The target was a copper-binding protein from Weissella.

Target sequence: MANFKVTMQLDDLSCPSCMIKIQKALTGQPGLSKLNVLFNASKIKLVLDDTANNIENIQNILNHLGYPVQKVTVKE

Starting nanobody, numbered sequentially along its chain: QVQLVESGGGLVQAEGSLRLSCLVSGDDIHHYLLGWYRQAPGKQREFVARILSKRHARYADSVRGRFTISKDNSKKTLYLQMGSLQPEDTAVYYCRLDQSPYYWGQGTQVTVSS

Backbone model:
Amino acid sequence: MANFKVTMQLDDLSCPSCMIKIQKALTGQPGLSKLNVLFNASKIKLVLDDTANNIENIQNILNHLGYPVQKVTVKE
Amino acid sequence: QVQLVESGGGLVQAEGSLRLSCLVSGDDIHHYLLGWYRQAPGKQREFVARILSKRHARYADSVRGRFTISKDNSKKTLYLQMGSLQPEDTAVYYCRLDQSPYYWGQGTQVTVSS
Repeated sequence: MANFKVTMQLDDLSCPSCMIKIQKALTGQPGLSKLNVLFNASKIKLVLDDTANNIENIQNILNHLGYPVQKVTVKE
Repeated sequence: QVQLVESGGGLVQAEGSLRLSCLVSGDDIHHYLLGWYRQAPGKQREFVARILSKRHARYADSVRGRFTISKDNSKKTLYLQMGSLQPEDTAVYYCRLDQSPYYWGQGTQVTVSS
């Protein structure tokens, strides 16, 4: 199944522990690969297998952790 | 800010077909994840279908095989081709930009008579 690239813009990240929390929460999720938390840009980049997960679930996880997603960009 | 405007709803007999359109404002919708949702009277709004591209379309189980979602990037329009319609498909249909920031259309009524 073809995967697509996702970039999520968050509110400004203010602490290094934010990166660790985000990394831990998303690493356990199915269908995510190439996860990169860009602290200075407050962005998350990943590759999504849309048969195993979806953008809304990932956003819900981040929102519950206290890291609201402001904008999502997707590419094939 | 993105605006979405649905059209094409109406009254149709069971087993009939209908095509909904959603005009999307903006310069380029190639990378927009776009979806259709519906809300029947007394029910919660539910997912119907979502598309990024021809190869990335997803459907709710209840409509799989009967409905086809498509996107015409040059016309900035999202479509929902609905076939084998049943009274249970009666609802207000909404298009949505399915990625943050989320935007909803105003909705178009589809009524399927038995």

All structures and mutational effects described here were computed predictions, not measurements.

## Round 1: positions 52 and 56

The binder received proline in place of Leu52 and lysine in place of His56, both in CDR2. Neither original residue had assignable contacts, because the starting design could not be placed reliably on the target. Computed binding went down, with no structural explanation available, and both mutations were dropped.

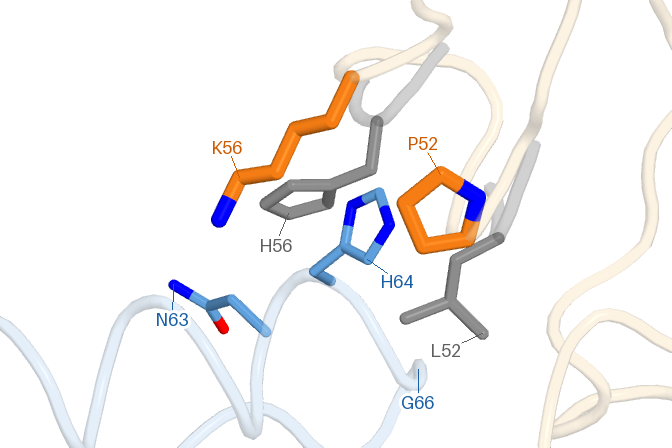
Proline in place of Leu52 and lysine in place of His56 near target Asn63 and His64, with the old binder laid onto the new pose (old side chains gray, new orange, target blue). These views use one predicted model apiece and draw its polar contacts as dashes; a bond that most other predictions lack is treated as absent in the text.

## Round 2: positions 31 and 54

Aspartate was introduced in place of both His31 in CDR1 and Lys54 in CDR2, whose partners were likewise unknown. Predicted affinity was essentially unchanged. The more acidic binder still had no settled orientation, and the starting design was retained.

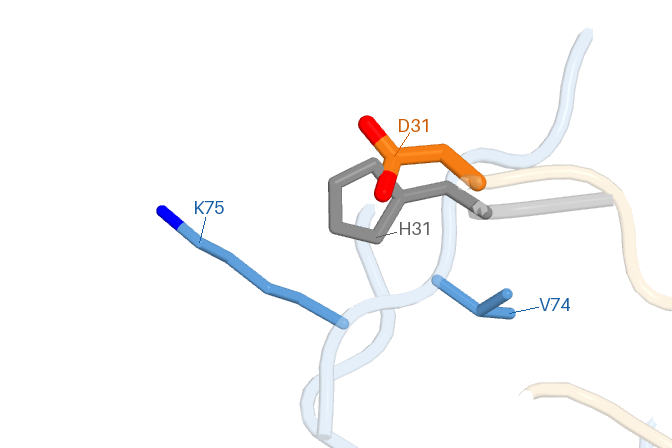
Aspartate in place of His31, with target Val74 and Lys75.

## Round 3: positions 53 and 100

This variant carried arginine in place of Ser53 in CDR2 and leucine in place of Ser100 in CDR3, neither serine having defined contacts. The modelled interaction got weaker. The pose remained too uncertain to suggest why, and the pair was discarded.

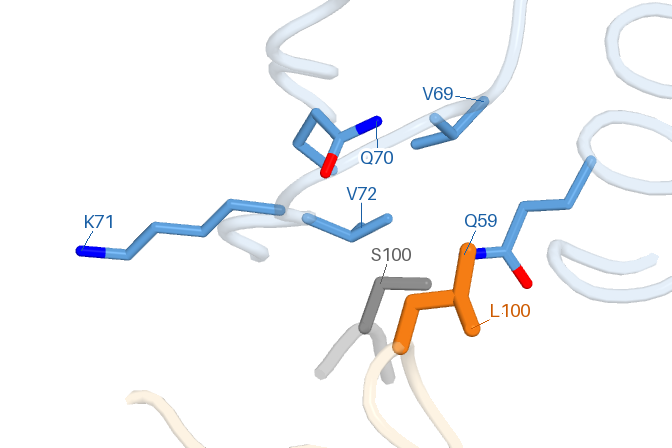
Leucine in place of Ser100, with target Gln59 and Val69 to Val72.

## Round 4: positions 56 and 58

CDR2, still without known partners, received arginine in place of His56 and lysine in place of Arg58. These mutations were predicted to destabilize the complex. No dependable interface emerged, and the starting sequence remained the best design so far.

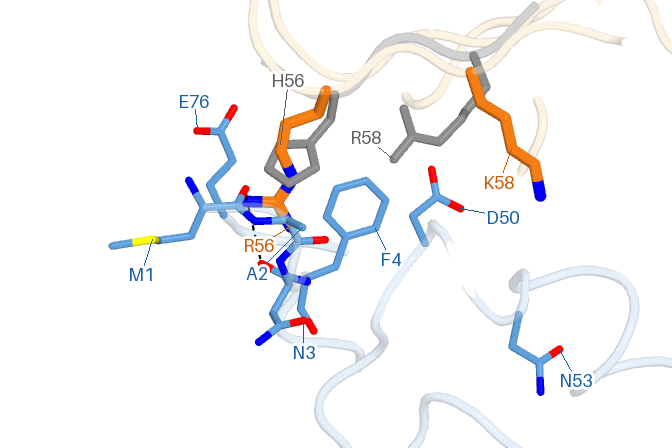
Arginine in place of His56 and lysine in place of Arg58, with target residues including Phe4, Asp50 and Glu76.

## Round 5: positions 33 and 99

Phenylalanine was put in place of both Leu33 in CDR1 and Gln99 in CDR3, neither of which had established contacts. Computed binding went up sharply, and the variant became the best design so far.

The binder now had a defined pose. Its Phe33 lay against target Ile55 and Val74, while Phe99 rested on Ile55 and Glu56 of the target's helix and made a backbone hydrogen bond to Gln59. The rings probably covered a hydrophobic patch between helix and strand, although their separate contributions were not resolved.

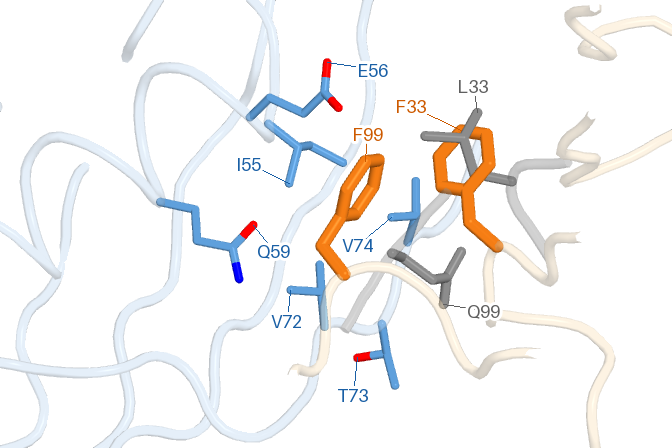
Phenylalanine in place of Leu33 and Gln99, with target Ile55, Glu56, Gln59 and Val74.

## Round 6: positions 27 and 102

The new design was given isoleucine in place of Asp27, a CDR1 residue that grazed target Lys71, and threonine in place of Tyr102, which lay against target Gln70 from CDR3. Predicted affinity decreased greatly, and neither mutation was kept. The pose became uncertain, perhaps through loss of the ring's broad surface or of a negative charge near the lysine.

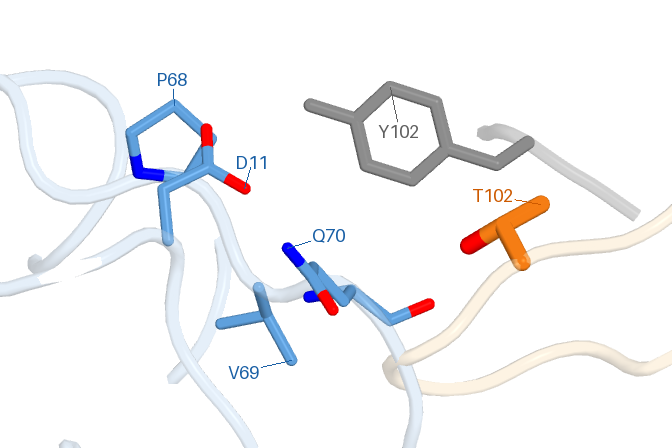
Threonine in place of Tyr102, laid onto the earlier pose near target Asp11 and Gln70.

## Round 7: positions 32 and 50

Asparagine was tried in place of Tyr32, with isoleucine in place of Arg50. The CDR1 tyrosine had stretched along target Lys71, Val72 and Thr73, and the CDR2 arginine had formed a salt bridge with target Glu56. The modelled interaction got much weaker, and the variant was rejected. It could no longer be positioned reliably, plausibly because it had lost support on both the strand and the helix.

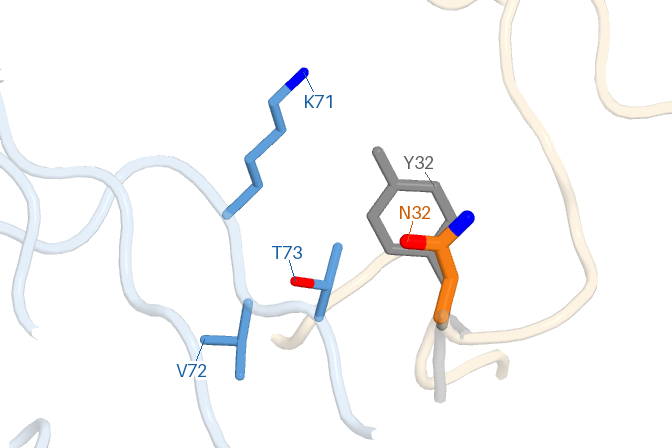
Asparagine in place of Tyr32, laid onto the earlier pose beside target Lys71, Val72 and Thr73.

## Round 8: positions 27 and 100

This round combined glutamate in place of Asp27, which brushed target Lys71, with tyrosine in place of Ser100, which hydrogen-bonded to the backbone of target Gln70. Computed binding went down steeply, so both were set aside. No clear pose survived. Tyrosine may have been too bulky for a site so near the target's main chain, though an effect of the glutamate could not be excluded.

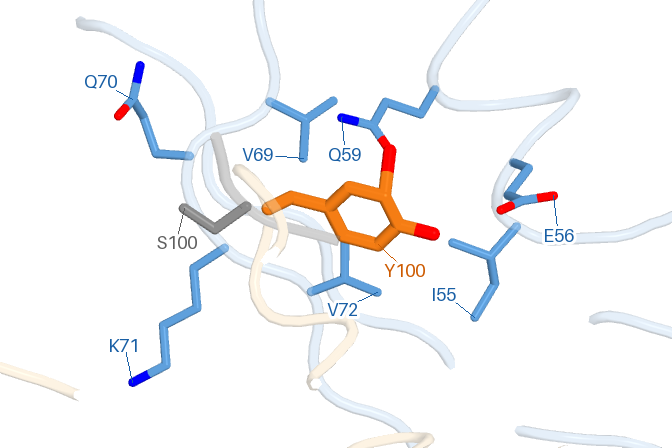
Tyrosine in place of Ser100, with target Gln59, Gln70 and Lys71.

## Round 9: positions 52 and 103

The binder received valine in place of Leu52, which contacted target Phe4, Val74 and Glu76, and phenylalanine in place of Tyr103, a CDR3 residue lying against target Lys71. The pair was predicted to destabilize the complex greatly and was not retained.

Binder Phe103 preserved the lysine contact, whereas Val52 only skimmed target Val74 and Glu76 and no longer reached Phe4. The shorter side chain at position 52 was thus the likelier cause, although it was not tested alone.

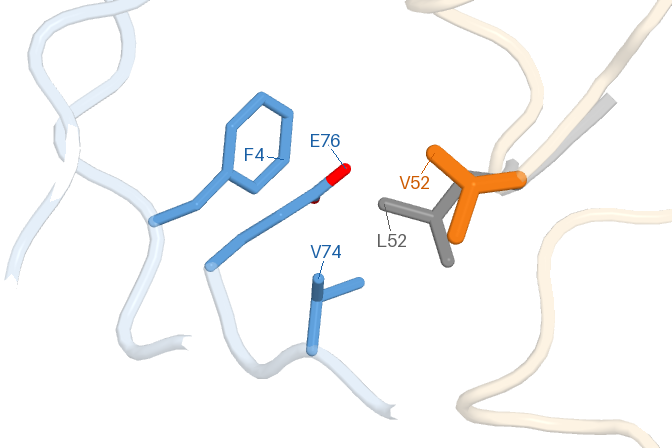
Valine in place of Leu52, with target Phe4, Val74 and Glu76.

## Round 10: positions 31 and 99

Tryptophan was introduced in place of His31, and asparagine in place of Phe99. The histidine had touched target Lys75 and bonded to the backbone of Val74 through both its main chain and its side chain; the phenylalanine had covered target Ile55 and Glu56. Predicted affinity decreased sharply, and the variant, now without a reliable orientation, was dropped. Asparagine probably covered the helix poorly, and tryptophan may not have reproduced the histidine's bonding geometry.

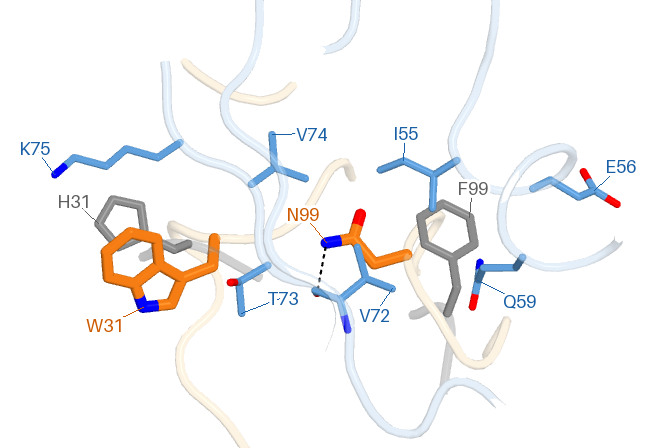
Tryptophan in place of His31 and asparagine in place of Phe99, with target Ile55, Glu56, Val74 and Lys75.

## Round 11: positions 101 and 102

CDR3 received leucine in place of Pro101, which lightly touched target Gln59 and Val69, and histidine in place of Tyr102, which leaned on target Gln70. The modelled interaction got stronger, and both mutations were carried forward.

Binder Leu101 lay against target Gln70 and formed a main-chain hydrogen bond with it, while His102 made only marginal contact there. Binder Phe99 gained packing with target Gln59 and Val72, and Ser100 exchanged its bond to target Gln70 for contact with Lys71. Proline lacks an amide hydrogen and restricts the backbone, so its replacement may have helped the loop pair with the strand.

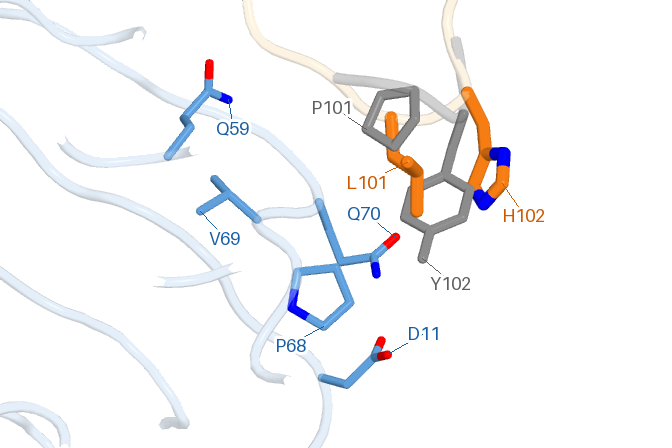
Leucine in place of Pro101 and histidine in place of Tyr102, with target Gln59, Val69 and Gln70.

## Round 12: positions 99 and 103

Serine was tried in place of Phe99, then seated on target Ile55, Gln59 and Val72, together with isoleucine in place of Tyr103, which grazed target Gln70 and Lys71. Computed binding went far down, and neither was adopted. The interface became ill-defined. Given the ring's more extensive contacts, removing Phe99 probably mattered more.

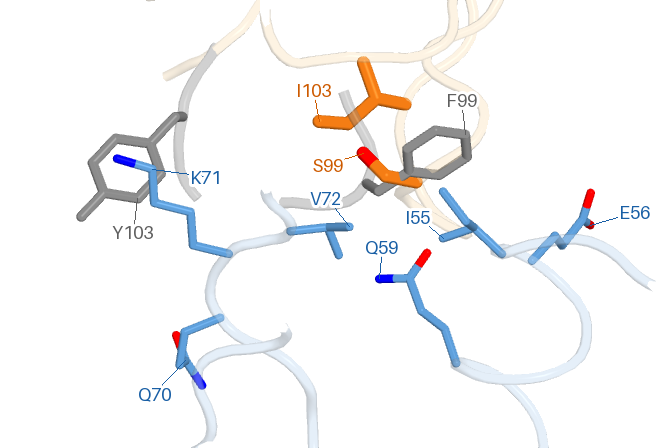
Serine in place of Phe99 and isoleucine in place of Tyr103, with target Ile55, Gln59 and Gln70 to Val72.

## Round 13: positions 53 and 101

This variant had asparagine in place of Ser53, which hydrogen-bonded to target Glu76, and glutamine in place of Leu101, the backbone partner of target Gln70. Predicted affinity increased, making it the best design so far.

Binder Asn53 kept the bond to Glu76, while Gln101 met target Pro68 and paired its backbone with Val69. Binder Ser100 recovered its bond to target Gln70, and His102 settled against that residue and hydrogen-bonded to target Asp11. This polar network apparently outweighed the loss of binder Leu52's contacts with target Phe4 and Glu76 and of Phe99's bond to target Gln59. Neither mutation could be credited alone.

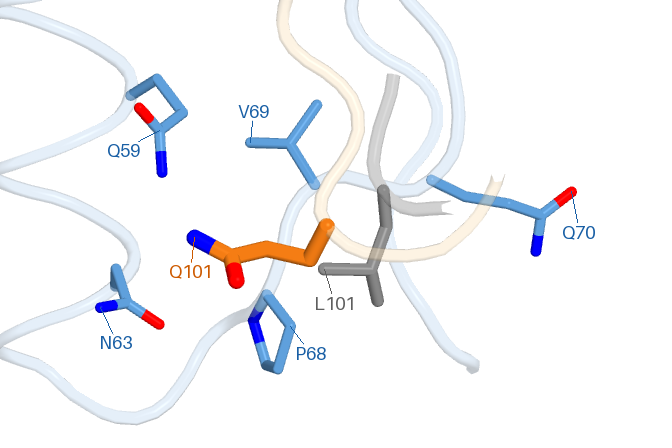
Glutamine in place of Leu101, with target Pro68, Val69 and Gln70.

## Round 14: positions 99 and 101

Arginine was put in place of Phe99, which contacted target Ile55, Glu56 and Gln59, and tyrosine in place of Gln101, which engaged target Pro68 and Val69. The mutations were predicted to destabilize the complex severely and were discarded. The binder's placement became doubtful. Even with target Glu56 nearby, a charged side chain seemed a poor substitute for a ring over Ile55, and the tyrosine may also have disturbed the loop.

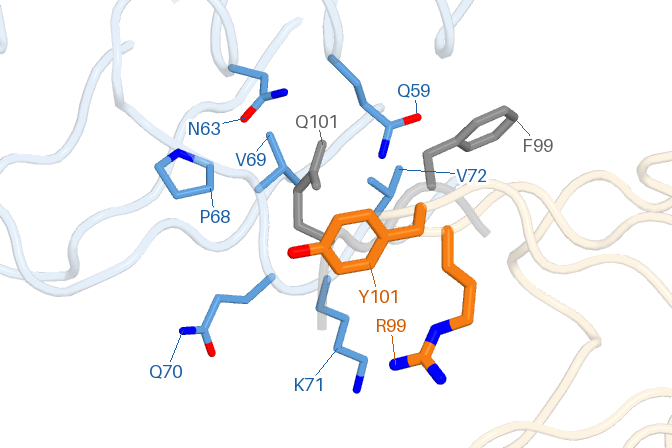
Arginine in place of Phe99 and tyrosine in place of Gln101, with target Gln59, Pro68 and Val69.

## Round 15: positions 32 and 99

Asparagine in place of Tyr32, which spanned target Lys71 to Thr73, was now paired with tryptophan in place of Phe99, which sat on the target's helix. The modelled interaction got far weaker, and the variant was rejected. As in round 7, a design with Asn32 lost its defined pose, suggesting a need for the tyrosine. Whether tryptophan alone would have been tolerated remained unknown.

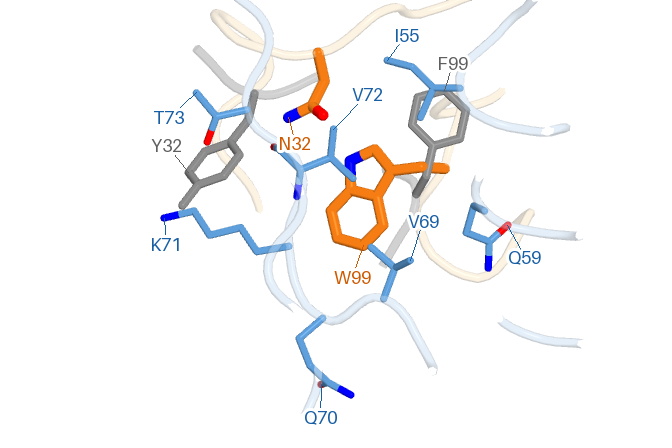
Asparagine in place of Tyr32 and tryptophan in place of Phe99, with target Ile55, Gln59 and Lys71 to Thr73.

## Round 16: positions 52 and 53

CDR2 received alanine in place of Leu52, which touched target Val74, and proline in place of Asn53, which bonded to target Glu76. A large decrease in predicted affinity followed, and both were dropped. No trustworthy pose remained. Alanine was probably too short to reach the valine, while proline could not donate the hydrogen bond and may have distorted the loop.

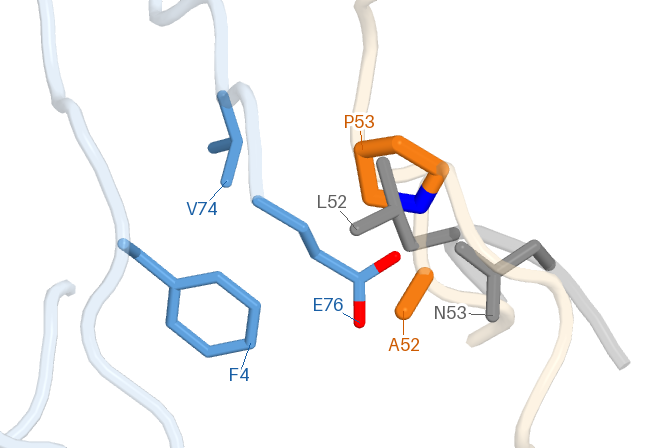
Alanine in place of Leu52 and proline in place of Asn53, laid onto the earlier pose near target Phe4, Val74 and Glu76.

## Round 17: positions 31 and 101

Aspartate was tested in place of His31, the partner of target Val74 and Lys75, with proline in place of Gln101, the partner of target Pro68 and Val69. Computed binding went down greatly, and the pair was not kept.

Binder Asp31 retained the main-chain bond to Val74 and formed a salt bridge with Lys75, but lacked the histidine's side-chain bond. Binder Pro101 touched target Gln70 without backbone pairing, and Ser100 and His102 lost their hydrogen bonds. The gains, which included a salt bridge from binder Arg50 to target Glu56, apparently could not compensate.

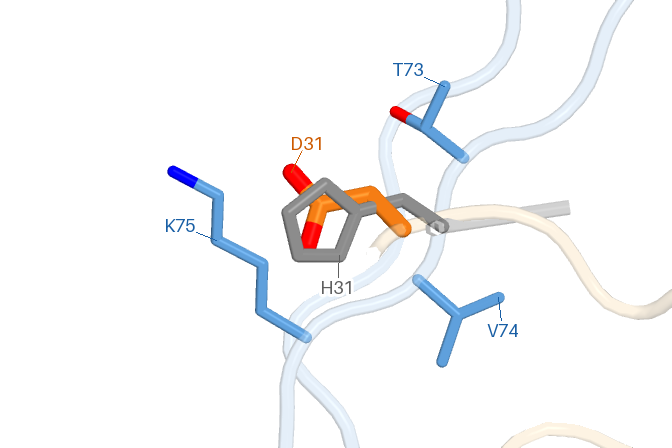
Aspartate in place of His31, with target Thr73, Val74 and Lys75.

## Round 18: positions 52 and 99

Alanine in place of Leu52 was combined with tyrosine in place of Phe99, altering the residues that met target Val74 and the helix around Ile55, respectively. The result was predicted to destabilize the complex strongly, and it was discarded. The pose was again unresolved. This fitted the earlier losses when position 52 was shortened, although burying a hydroxyl at position 99 may also have been costly.

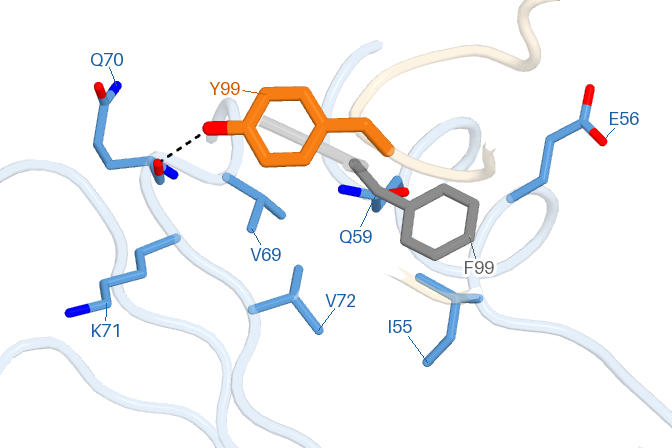
Tyrosine in place of Phe99, with target Ile55, Glu56 and Gln59.

## Round 19: positions 27 and 56

The binder received tyrosine in place of Asp27, at the fringe of target Lys71, and valine in place of His56, which lay against target Phe4 and hydrogen-bonded to Glu76. The modelled interaction got much weaker, and neither mutation was retained. The binder lost its reliable placement, possibly because valine offered neither a ring nor a polar group, though the change at position 27 may have contributed.

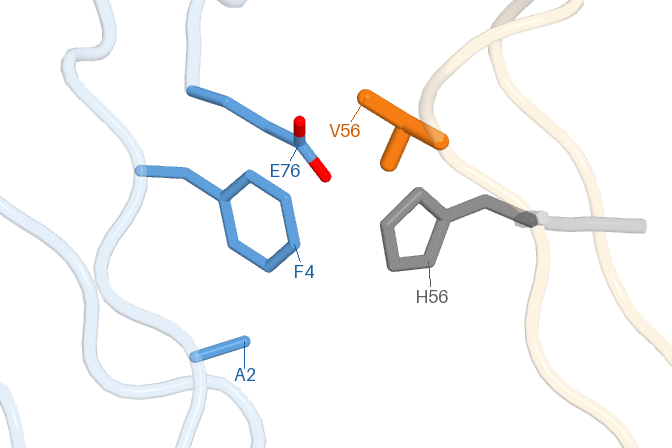
Valine in place of His56, with target Ala2, Phe4 and Glu76.

## The resulting design

The best design overall came from round 13. It differed from the start by Phe33, Asn53, Phe99, Gln101 and His102, and had a confidently modelled interface with far higher predicted affinity.

Final sequence: QVQLVESGGGLVQAEGSLRLSCLVSGDDIHHYFLGWYRQAPGKQREFVARILNKRHARYADSVRGRFTISKDNSKKTLYLQMGSLQPEDTAVYYCRLDFSQHYWGQGTQVTVSS

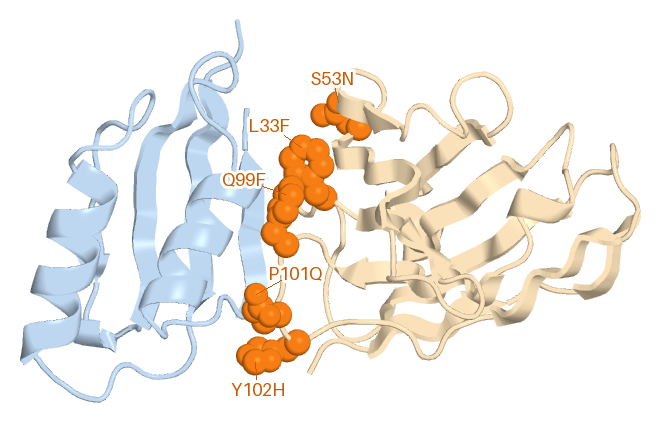
The final complex, with the target pale blue, the binder pale orange and side chains that differ from the start as orange spheres.

The predictions favored a hydrophobic centre, with phenylalanines at binder positions 33 and 99 covering target Ile55 and its surroundings, and a leucine at 52 reaching target Val74. Around it they favored close engagement of the target from Pro68 to Lys75: aromatic packing by binder Tyr32 and Tyr103, and hydrogen bonds to the target's backbone from His31, a small Ser100 and a non-proline residue at 101, preferably glutamine. Polar groups secured the edges, where binder His102 met target Asp11, and binder Asn53, Arg55 and His56 converged on target Glu76.

The predictions disfavored variants that replaced binder Phe99, Tyr32, His31 or His56, shortened Leu52, enlarged Ser100 or traded hydrogen bonds to the backbone for salt bridges. Every variant lacking binder Asp27 also fared poorly, which its slight contact did not explain. Because all mutations were made in pairs, these preferences for individual positions remained inferences.